Designing a nanobody against a Metanogen output domain-containing protein

The target is a bacterial Metanogen output domain-containing protein: MIKLPPDIEIPDRPLDARYKGVLRGLLTRIKGLYDAIYKRYGDDGLDLIREVSSSYGRDIARRVRGDGDPLPIKDVGLYLVKVFNNMRSEGEVTEFTDKRVAIKVPLCPYPFDKVEICQAHTSMERALVQGLNPDLDYEIELSVPAGDPFCLHVLKKRM

The starting nanobody, numbered sequentially along its chain, is: EVQLVESGGGLVQAGGSLRLFCAASGFDFDDYYMAWLRQAPGKRREWVAYIDPGGSANYADSVRDRFTISRDNAKNTVSLQMNSLKPEDTAIYFCAAAEDVLETESGPLFDQLHWGQGTQVTVSS

Predicted complex (target, then binder):
């Protein structure tokens, strides 16, 4: 904590309000950075975003699965819901079977408004899903940046 | 940096008892789930027991009623009391720390898991 001069106070906000404020600020700066990278470097910039995002997703998967057996699709789906909830995503699971998990997200916490950037950034979720189970695919079948009314995140067996 | 150092392993006869200890440092111990994992020769690492920050313990079916996990938040230590040991309990035992645990139909998923170097437990017939 930064010490203030005597007689000066900054009110301490509730933890939930601080969490939301910090998260929004960081995501806003990430959007600005991604927009600038894409504007300056085009597809090479998107490749960098994919590379970093995929590496992070694999690291998460390693810290959850390690060298264990591949997780069943429903367990992978529950873990992805946990990741989305930590980002304060709002939505619902619309399919939850041994063949397919679908997560509908009308209000994405990420402020991205370009399809290419959203797709590059979600390389994290793809790498995470495949790291937890190499037999699964992750796709965004509908997306708000593409003009759809909500994002639809889908896990299914790879064929 | 997260450090987890196990001790107390050794050779013991079937039916015997052993107590493992883990010293933890480099993280906010009071906020973490603590766990014991084990890996038998030729087998994958599996969870044995975990204990939430508030002290609620959970056990794999294979060790329920024989093993007891406990934590000391003042000393940043976790222990595993192992009673009625069987040859099947022979393994390297790892102390582990996780930020969270997600209960699933397949058992607990440990979120952001770290584990130590392990301590050998050998149970002879």
């Amino acid at each position: 904590m930064i010490k203030l001069p005597p007689d000066i106070e900054i009110p301490d906000r509730p933890l939930d309000a601080r969490y939301k404020g910090v998260l929004r600020g960081l995501l806003t700066r990430i959007k600005g950075l991604y927009d600038a990278i894409y504007k300056r470097y085009g597809d090479d910039g998107l490749d960098l975003i994919r590379e970093v995002s995929s590496s992070y997703g694999r690291d998460i998967a390693r810290r959850v699965r390690g060298d264990g057996d591949p997780l069943p699709i429903k367990d992978v789906g529950l873990y992805l819901v946990k990741v989305f909830n930590n980002m304060r995503s709002e939505g619902e699971v619309t399919e939850f079977t041994d063949k397919r998990v679908a997560i509908k997200v009308p209000l994405c916490p990420y402020p991205f408004d370009k399809v290419e950037i959203c797709q590059a950034h979600t390389s994290m979720e793809r790498a995470l899903v495949q790291g937890l189970n190499p037999d699964l695919d992750y796709e965004i079948e509908l997306s708000v940046p593409a003009g759809d009314p909500f994002c639809l995140h889908v896990l299914k067996k790879r064929m | 940096e997260v450090q987890l150092v196990e001790s107390g392993g050794g050779l013991v006869q079937a039916g015997g008892s052993l107590r493992l200890f883990c010293a933890a440092s480099g993280f906010d111990f009071d906020d973490y789930y603590m766990a014991w994992l084990r890996q038998a020769p030729g087998k994958r690492r599996e969870w044995v027991a975990y204990i939430d920050p508030g002290g609620s313990a959970n056990y794999a079916d294979s060790v329920r009623d024989r093993f007891t996990i406990s934590r000391d938040n003042a000393k940043n230590t976790v222990s595993l009391q192992m009673n009625s040991l069987k040859p099947e309990d022979t393994a390297i035992y790892f102390c582990a720390a996780a930020e969270d645990v997600l209960e699933t139909e397949s058992g607990p998923l440990f979120d952001q898991l770290h584990w130590g170097q392990g301590t050998q437990v050998t149970v002879s017939s």

All structures and outcomes described here are computed predictions, and none comes from an experiment.

The first candidate, Q112Y in the binder's CDR3 loop, ranks higher than the start. The glutamine rests against target R63, whereas the tyrosine only grazes it. Meanwhile, binder D111 gives up its hydrogen bond to target Y79 and its packing against Y79 and K82, and settles against R63 in a salt bridge. The benefit may therefore be indirect, arising from this neighbor's new partner. Q112Y is carried forward.

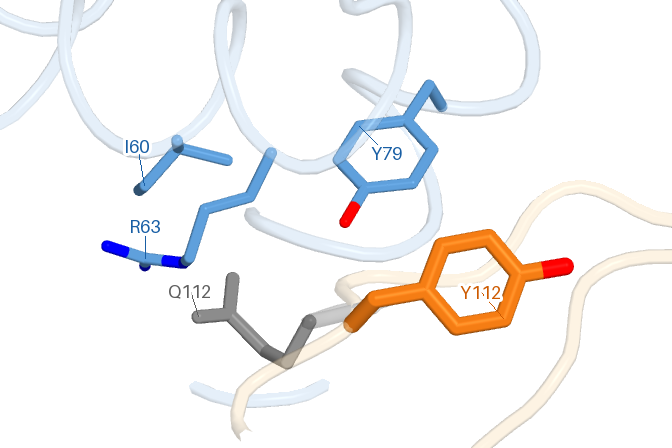
Q112Y is shown near target I60, R63 and Y79, with the old side chain in gray, the new one in orange and target residues in blue. Only one of the repeated predictions is pictured each time, with dashes for its possible hydrogen bonds; a bond that most other predictions lack is treated as absent in the text.

F110W, also in CDR3, is disfavored by the calculation. The phenylalanine lightly brushes target R63 and V64, and with tryptophan the binder can no longer be placed reliably. The larger ring may be hard to accommodate, although there are no new contacts to confirm this. F110 stays.

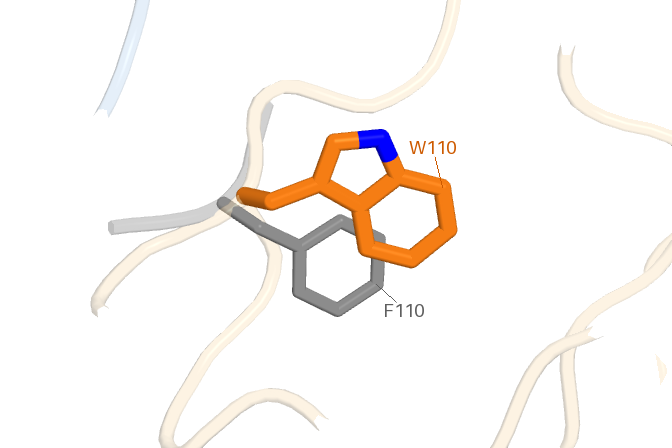
F110W is shown, with no target residue near enough to be drawn.

With E103L, the ranking is essentially unchanged. Neither glutamate nor leucine keeps a lasting contact with the target from this CDR3 position, which probably explains why trading a charge for a hydrophobic group is predicted to be harmless. The substitution is not adopted.

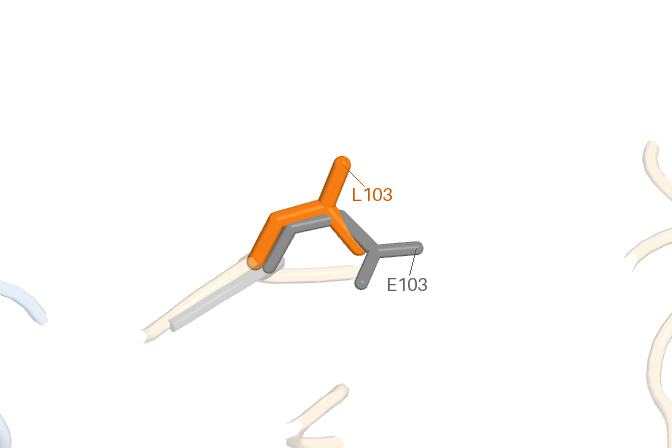
E103L is shown, with no target residue within drawing range.

The CDR3 combination S106T/F110T/L113G ranks far lower than the best design so far. Beforehand, binder S106 hydrogen-bonds to target D75, F110 skims target R63 and V64, and L113 leans on R63. Afterward, no dependable complex emerges. Threonine keeps the hydroxyl at 106 but adds a branch, while the other two substitutions strip away hydrophobic surface, and glycine also loosens the backbone. Any of these could contribute, and none is kept.

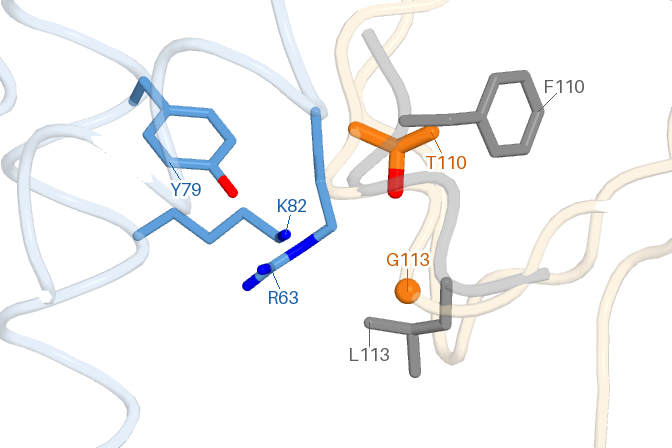
F110T and L113G are shown with target R63, Y79 and K82.

Computed binding drops sharply with D100P/L102I/Y112Q, and the candidate is set aside. In the best design so far, CDR3 residue D100 forms a salt bridge with target K82, L102 lies against target L78, Y79 and K82, and Y112 just reaches target R63. Proline removes the charge and constrains the backbone, isoleucine moves the side-chain branch closer to the main chain, and glutamine undoes the earlier gain. The resulting binding geometry is uncertain, and the damage cannot be divided among the three.

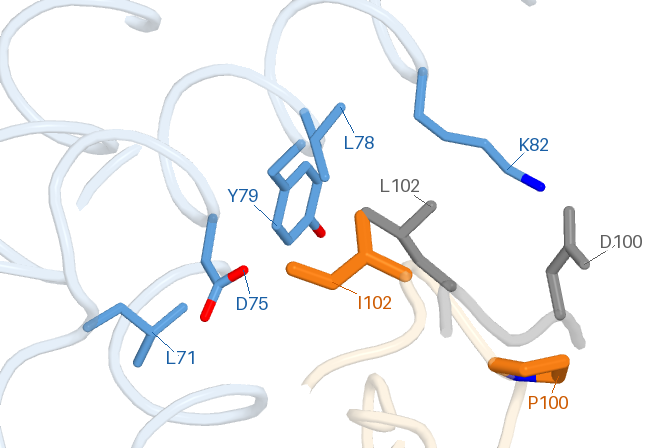
D100P and L102I are shown with target L71, D75, L78, Y79 and K82.

T104R/Y112E is predicted to be very harmful. The CDR3 threonine sits against target D75 and hydrogen-bonds to it, while binder Y112 has only marginal contact with target R63. On paper, both replacements offer a complementary charge, arginine for D75 and glutamate for R63, yet the calculation finds no convincing way to dock the binder. A salt bridge needs suitable geometry as well as opposite charges, and these flexible side chains may lack it. Neither is retained.

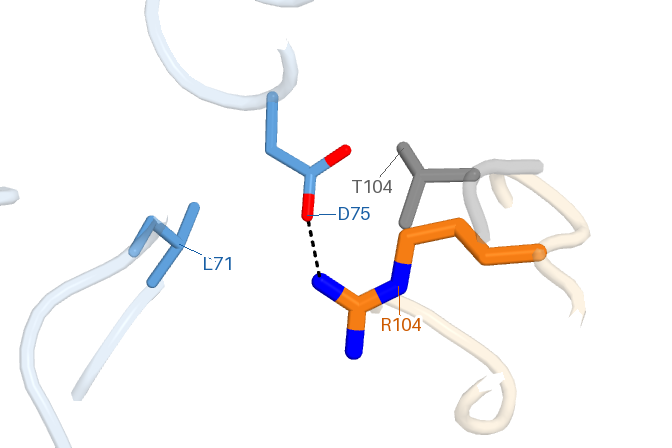
T104R is shown beside target L71 and D75.

The calculation strongly disfavors D100Y/L102S. Tyrosine cannot reproduce the salt bridge from binder D100 to target K82, and serine is much smaller and more polar than the leucine that covers target L78, Y79 and K82. No trustworthy arrangement is predicted, and the pair is discarded. Both candidates that alter 100 and 102 together fare badly, suggesting that at least one of these residues matters, without revealing which.

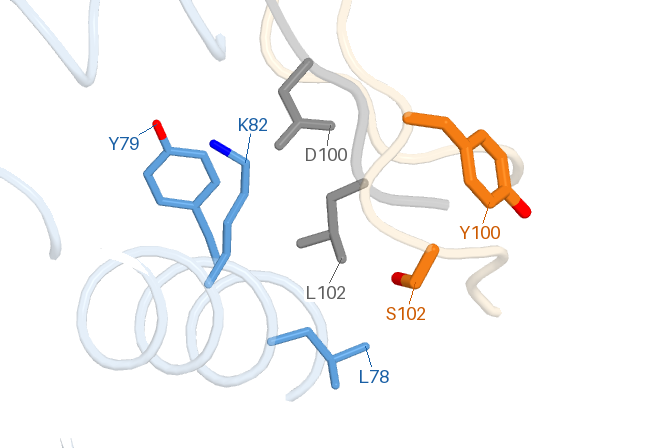
D100Y and L102S are shown with target L78, Y79 and K82.

L113F on its own ranks lower. The leucine lies against target R63, but the phenylalanine finds no stable partner, and binder D111 also stops packing against that arginine. There are gains elsewhere: D111 makes a hydrogen bond to target Y79 and a salt bridge to target K82, and binder Y112 makes a backbone hydrogen bond to R63. These apparently fail to make up for the lost packing, and L113 remains.

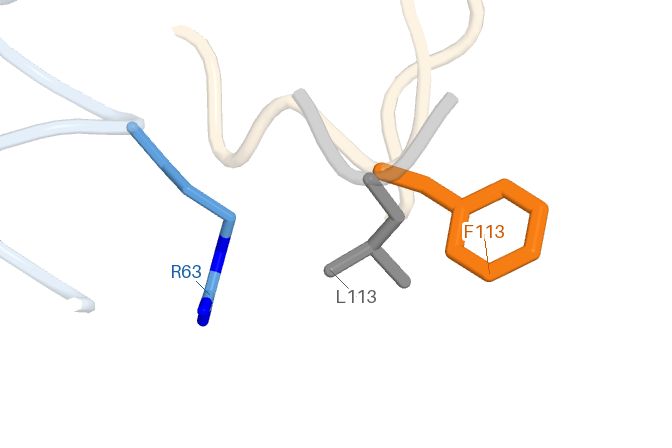
L113F is shown next to target R63.

Computed binding also goes down with L113W, which is not kept. Tryptophan makes only glancing contact with target R63, and binder D111 again loses its packing there. The two single substitutions suggest that extra aromatic bulk at 113 does not help when it costs close contact with R63.

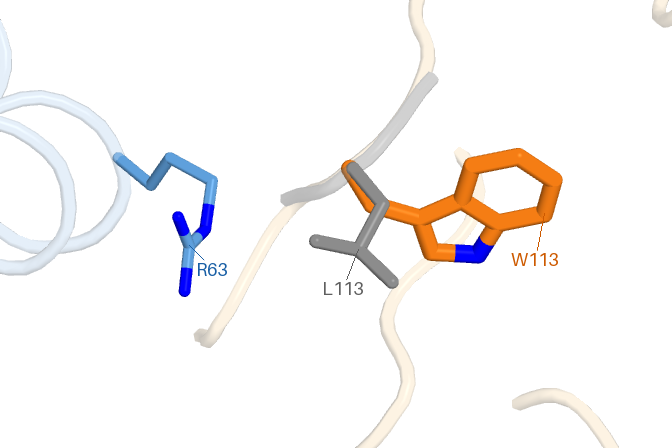
L113W is shown next to target R63.

D111W ranks far below the best design so far. The aspartate nestles against target R63 and pairs with its positive charge, while the tryptophan version has no well-defined position on the target. Loss of the charge, the arrival of a bulky ring, or both could be responsible. The aspartate is left in place.

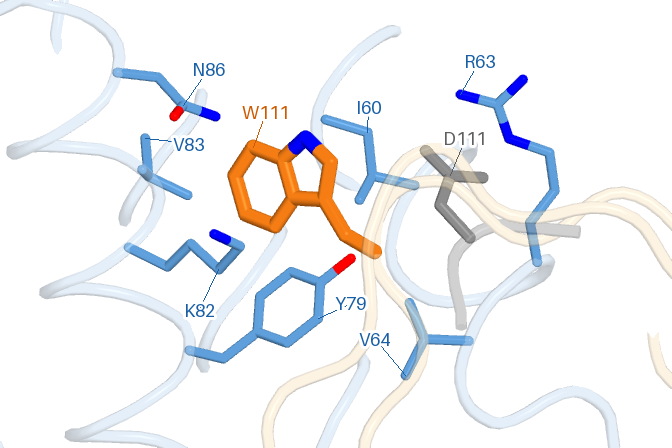
D111W is shown among target I60, R63, V64, Y79, K82, V83 and N86.

E105A/L109N/F110R, all within CDR3, is heavily disfavored. Binder E105 and F110 make only light contacts, the former with target D75 and the latter with target R63 and V64, but L109 is seated against target L71 and Y79. Asparagine brings a polar amide to that hydrophobic patch, and arginine puts a positive charge near R63. Both are plausible liabilities, though the new complex is too uncertain to check either idea. All three substitutions are dropped.

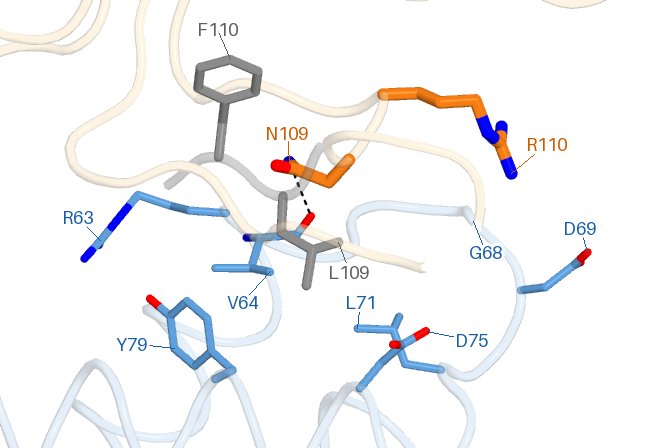
L109N and F110R are shown with target residues including R63, V64, L71, D75 and Y79.

D111N/L113Y is favored by the calculation. At binder position 111, the salt bridge to target R63 becomes a hydrogen bond, and the asparagine fits against both R63 and V64. At 113, tyrosine preserves the leucine's packing against R63 and adds a hydrogen bond to it. A negative charge at 111 is thus dispensable in this setting, which makes size the likelier problem with tryptophan there. Tyrosine may differ from the other rings tried at 113 because of its hydroxyl or because of the accompanying asparagine. Neither substitution is tested alone, and both join the best design so far.

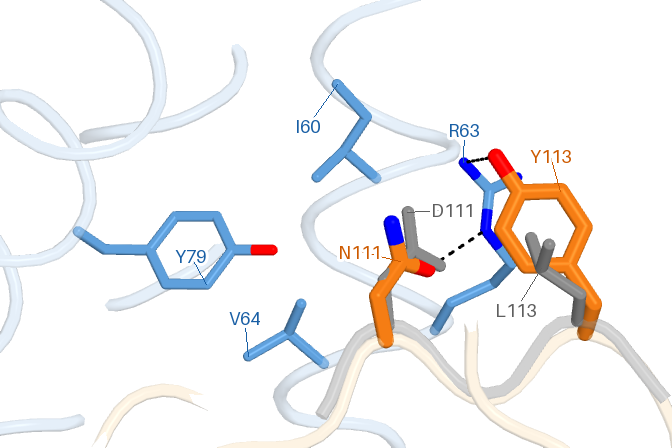
D111N and L113Y are shown with target I60, R63, V64 and Y79.

With L109H/N111H, computed binding falls steeply. The substitutions remove a leucine that touches target L71 and an asparagine that hydrogen-bonds to target R63 while fitting against R63 and V64. The binder's placement then becomes unreliable. Histidine may be too polar for the first site, too large for the second, or both. The best design so far is unchanged.

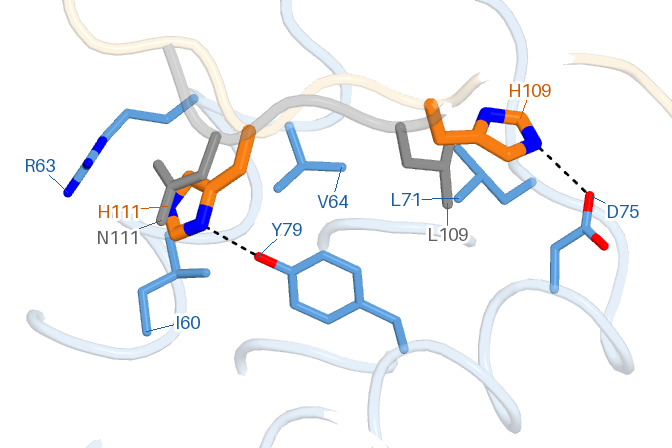
L109H and N111H are shown with target I60, R63, V64, L71, D75 and Y79.

P108V/L109F/F110L, at consecutive CDR3 positions, is predicted to be helpful. Neither proline nor valine at 108 holds a contact with the target, and leucine at 110 brushes target R63 and V64 much as phenylalanine does. The new ring at 109 keeps the contact with target L71 and extends to D75.

Other parts of the loop adjust too. Binder D100 now lies against target K82, binder V101 gains a backbone hydrogen bond to that lysine, and the main chains of binder Y112 and target R63 become hydrogen-bonded. In exchange, binder N111 and Y113 lose their hydrogen bonds to R63, and N111 no longer presses on V64. The gain may reflect a better fit of the whole loop and cannot be assigned to one substitution. All three are carried forward.

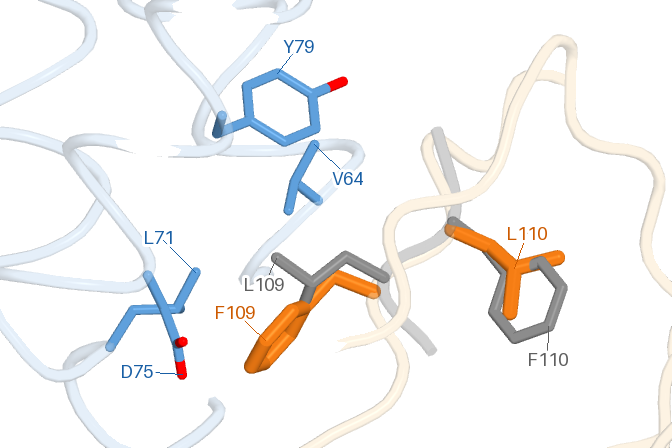
L109F and F110L are shown with target V64, L71, D75 and Y79.

L110Q/Y112W ranks much lower and is not adopted. Before the change, binder L110 is at the edge of contact with target R63 and V64, and Y112 bonds to R63 through the main chain. After it, the calculation cannot settle on a complex. These contacts do not explain so large a loss, since tryptophan could in principle make the same backbone bond.

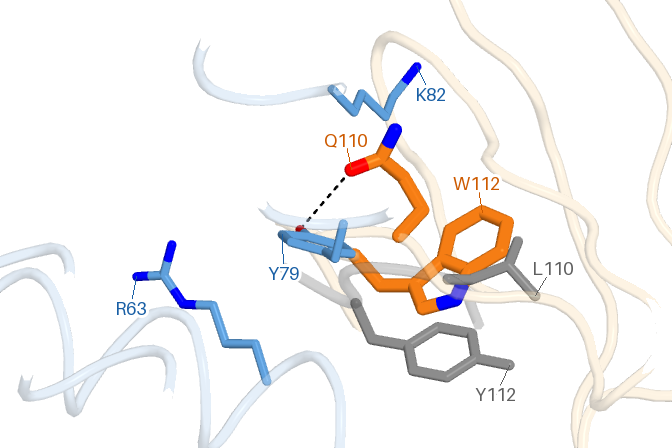
L110Q and Y112W are shown with target R63, Y79 and K82.

The calculation strongly disfavors T104F/Y112W/Y113F. In the best design so far, binder T104 hydrogen-bonds to target D75 and fits against D75 and L78, while Y112 and Y113 engage target R63 through a backbone bond and packing, respectively. The candidate yields no credible bound structure. Phenylalanine at 104 replaces a small hydrogen-bond donor with a large nonpolar ring beside an acid, a plausible mismatch. However, tryptophan at 112 and phenylalanine at 113 also appear in other disfavored candidates, so the cause remains open. None of the three is kept.

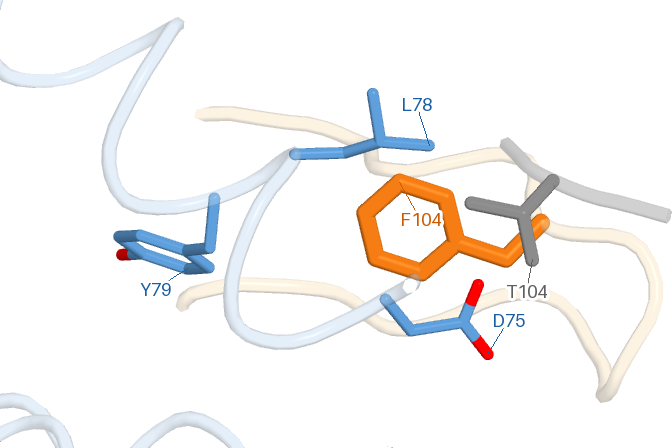
T104F is shown with target D75, L78 and Y79.

The best design overall carries P108V/L109F/F110L/D111N/Q112Y/L113Y. It ranks far higher than the start, and its interface is predicted with moderate confidence.

Its sequence is: EVQLVESGGGLVQAGGSLRLFCAASGFDFDDYYMAWLRQAPGKRREWVAYIDPGGSANYADSVRDRFTISRDNAKNTVSLQMNSLKPEDTAIYFCAAAEDVLETESGVFLNYYHWGQGTQVTVSS

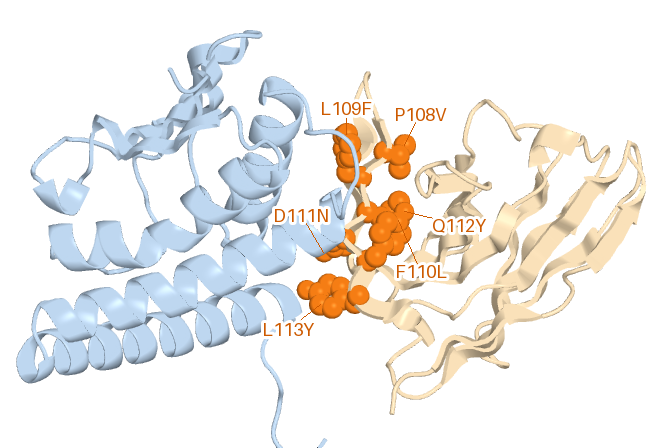
The whole final complex is shown with the target in pale blue, the binder in pale orange and the side chains that differ from the start as orange spheres.

Against this target, the predictions favor a CDR3 that covers the hydrophobic residues L71, L78 and Y79 and offers polar partners to R63, D75 and K82. On the binder, that means an acid at 100 for target K82, backed by the main chain of V101, a leucine at 102 for target L78 and Y79, and small hydroxyl side chains at 104 and 106 for target D75. At 109, leucine or phenylalanine suits target L71. These preferences rest on modelled contacts and grouped substitutions, so their individual weights are uncertain. Binder framework residue R44 adds a salt bridge to target D69 and lies against G68, although no candidate tests it.

Near target R63, the predictions favor a compact polar residue at binder position 111 and tyrosines at 112 and 113, with Y113 supported only in partnership with N111. Position 110 accepts leucine or phenylalanine, and 103 appears indifferent to the one change tried. The clearest things to avoid are tryptophan at 110, 111 or 113 and phenylalanine at 113, each predicted to be harmful alone. Combinations that put polar residues at 109 or 110, enlarge 104, or replace D100 and L102 together are also strongly disfavored.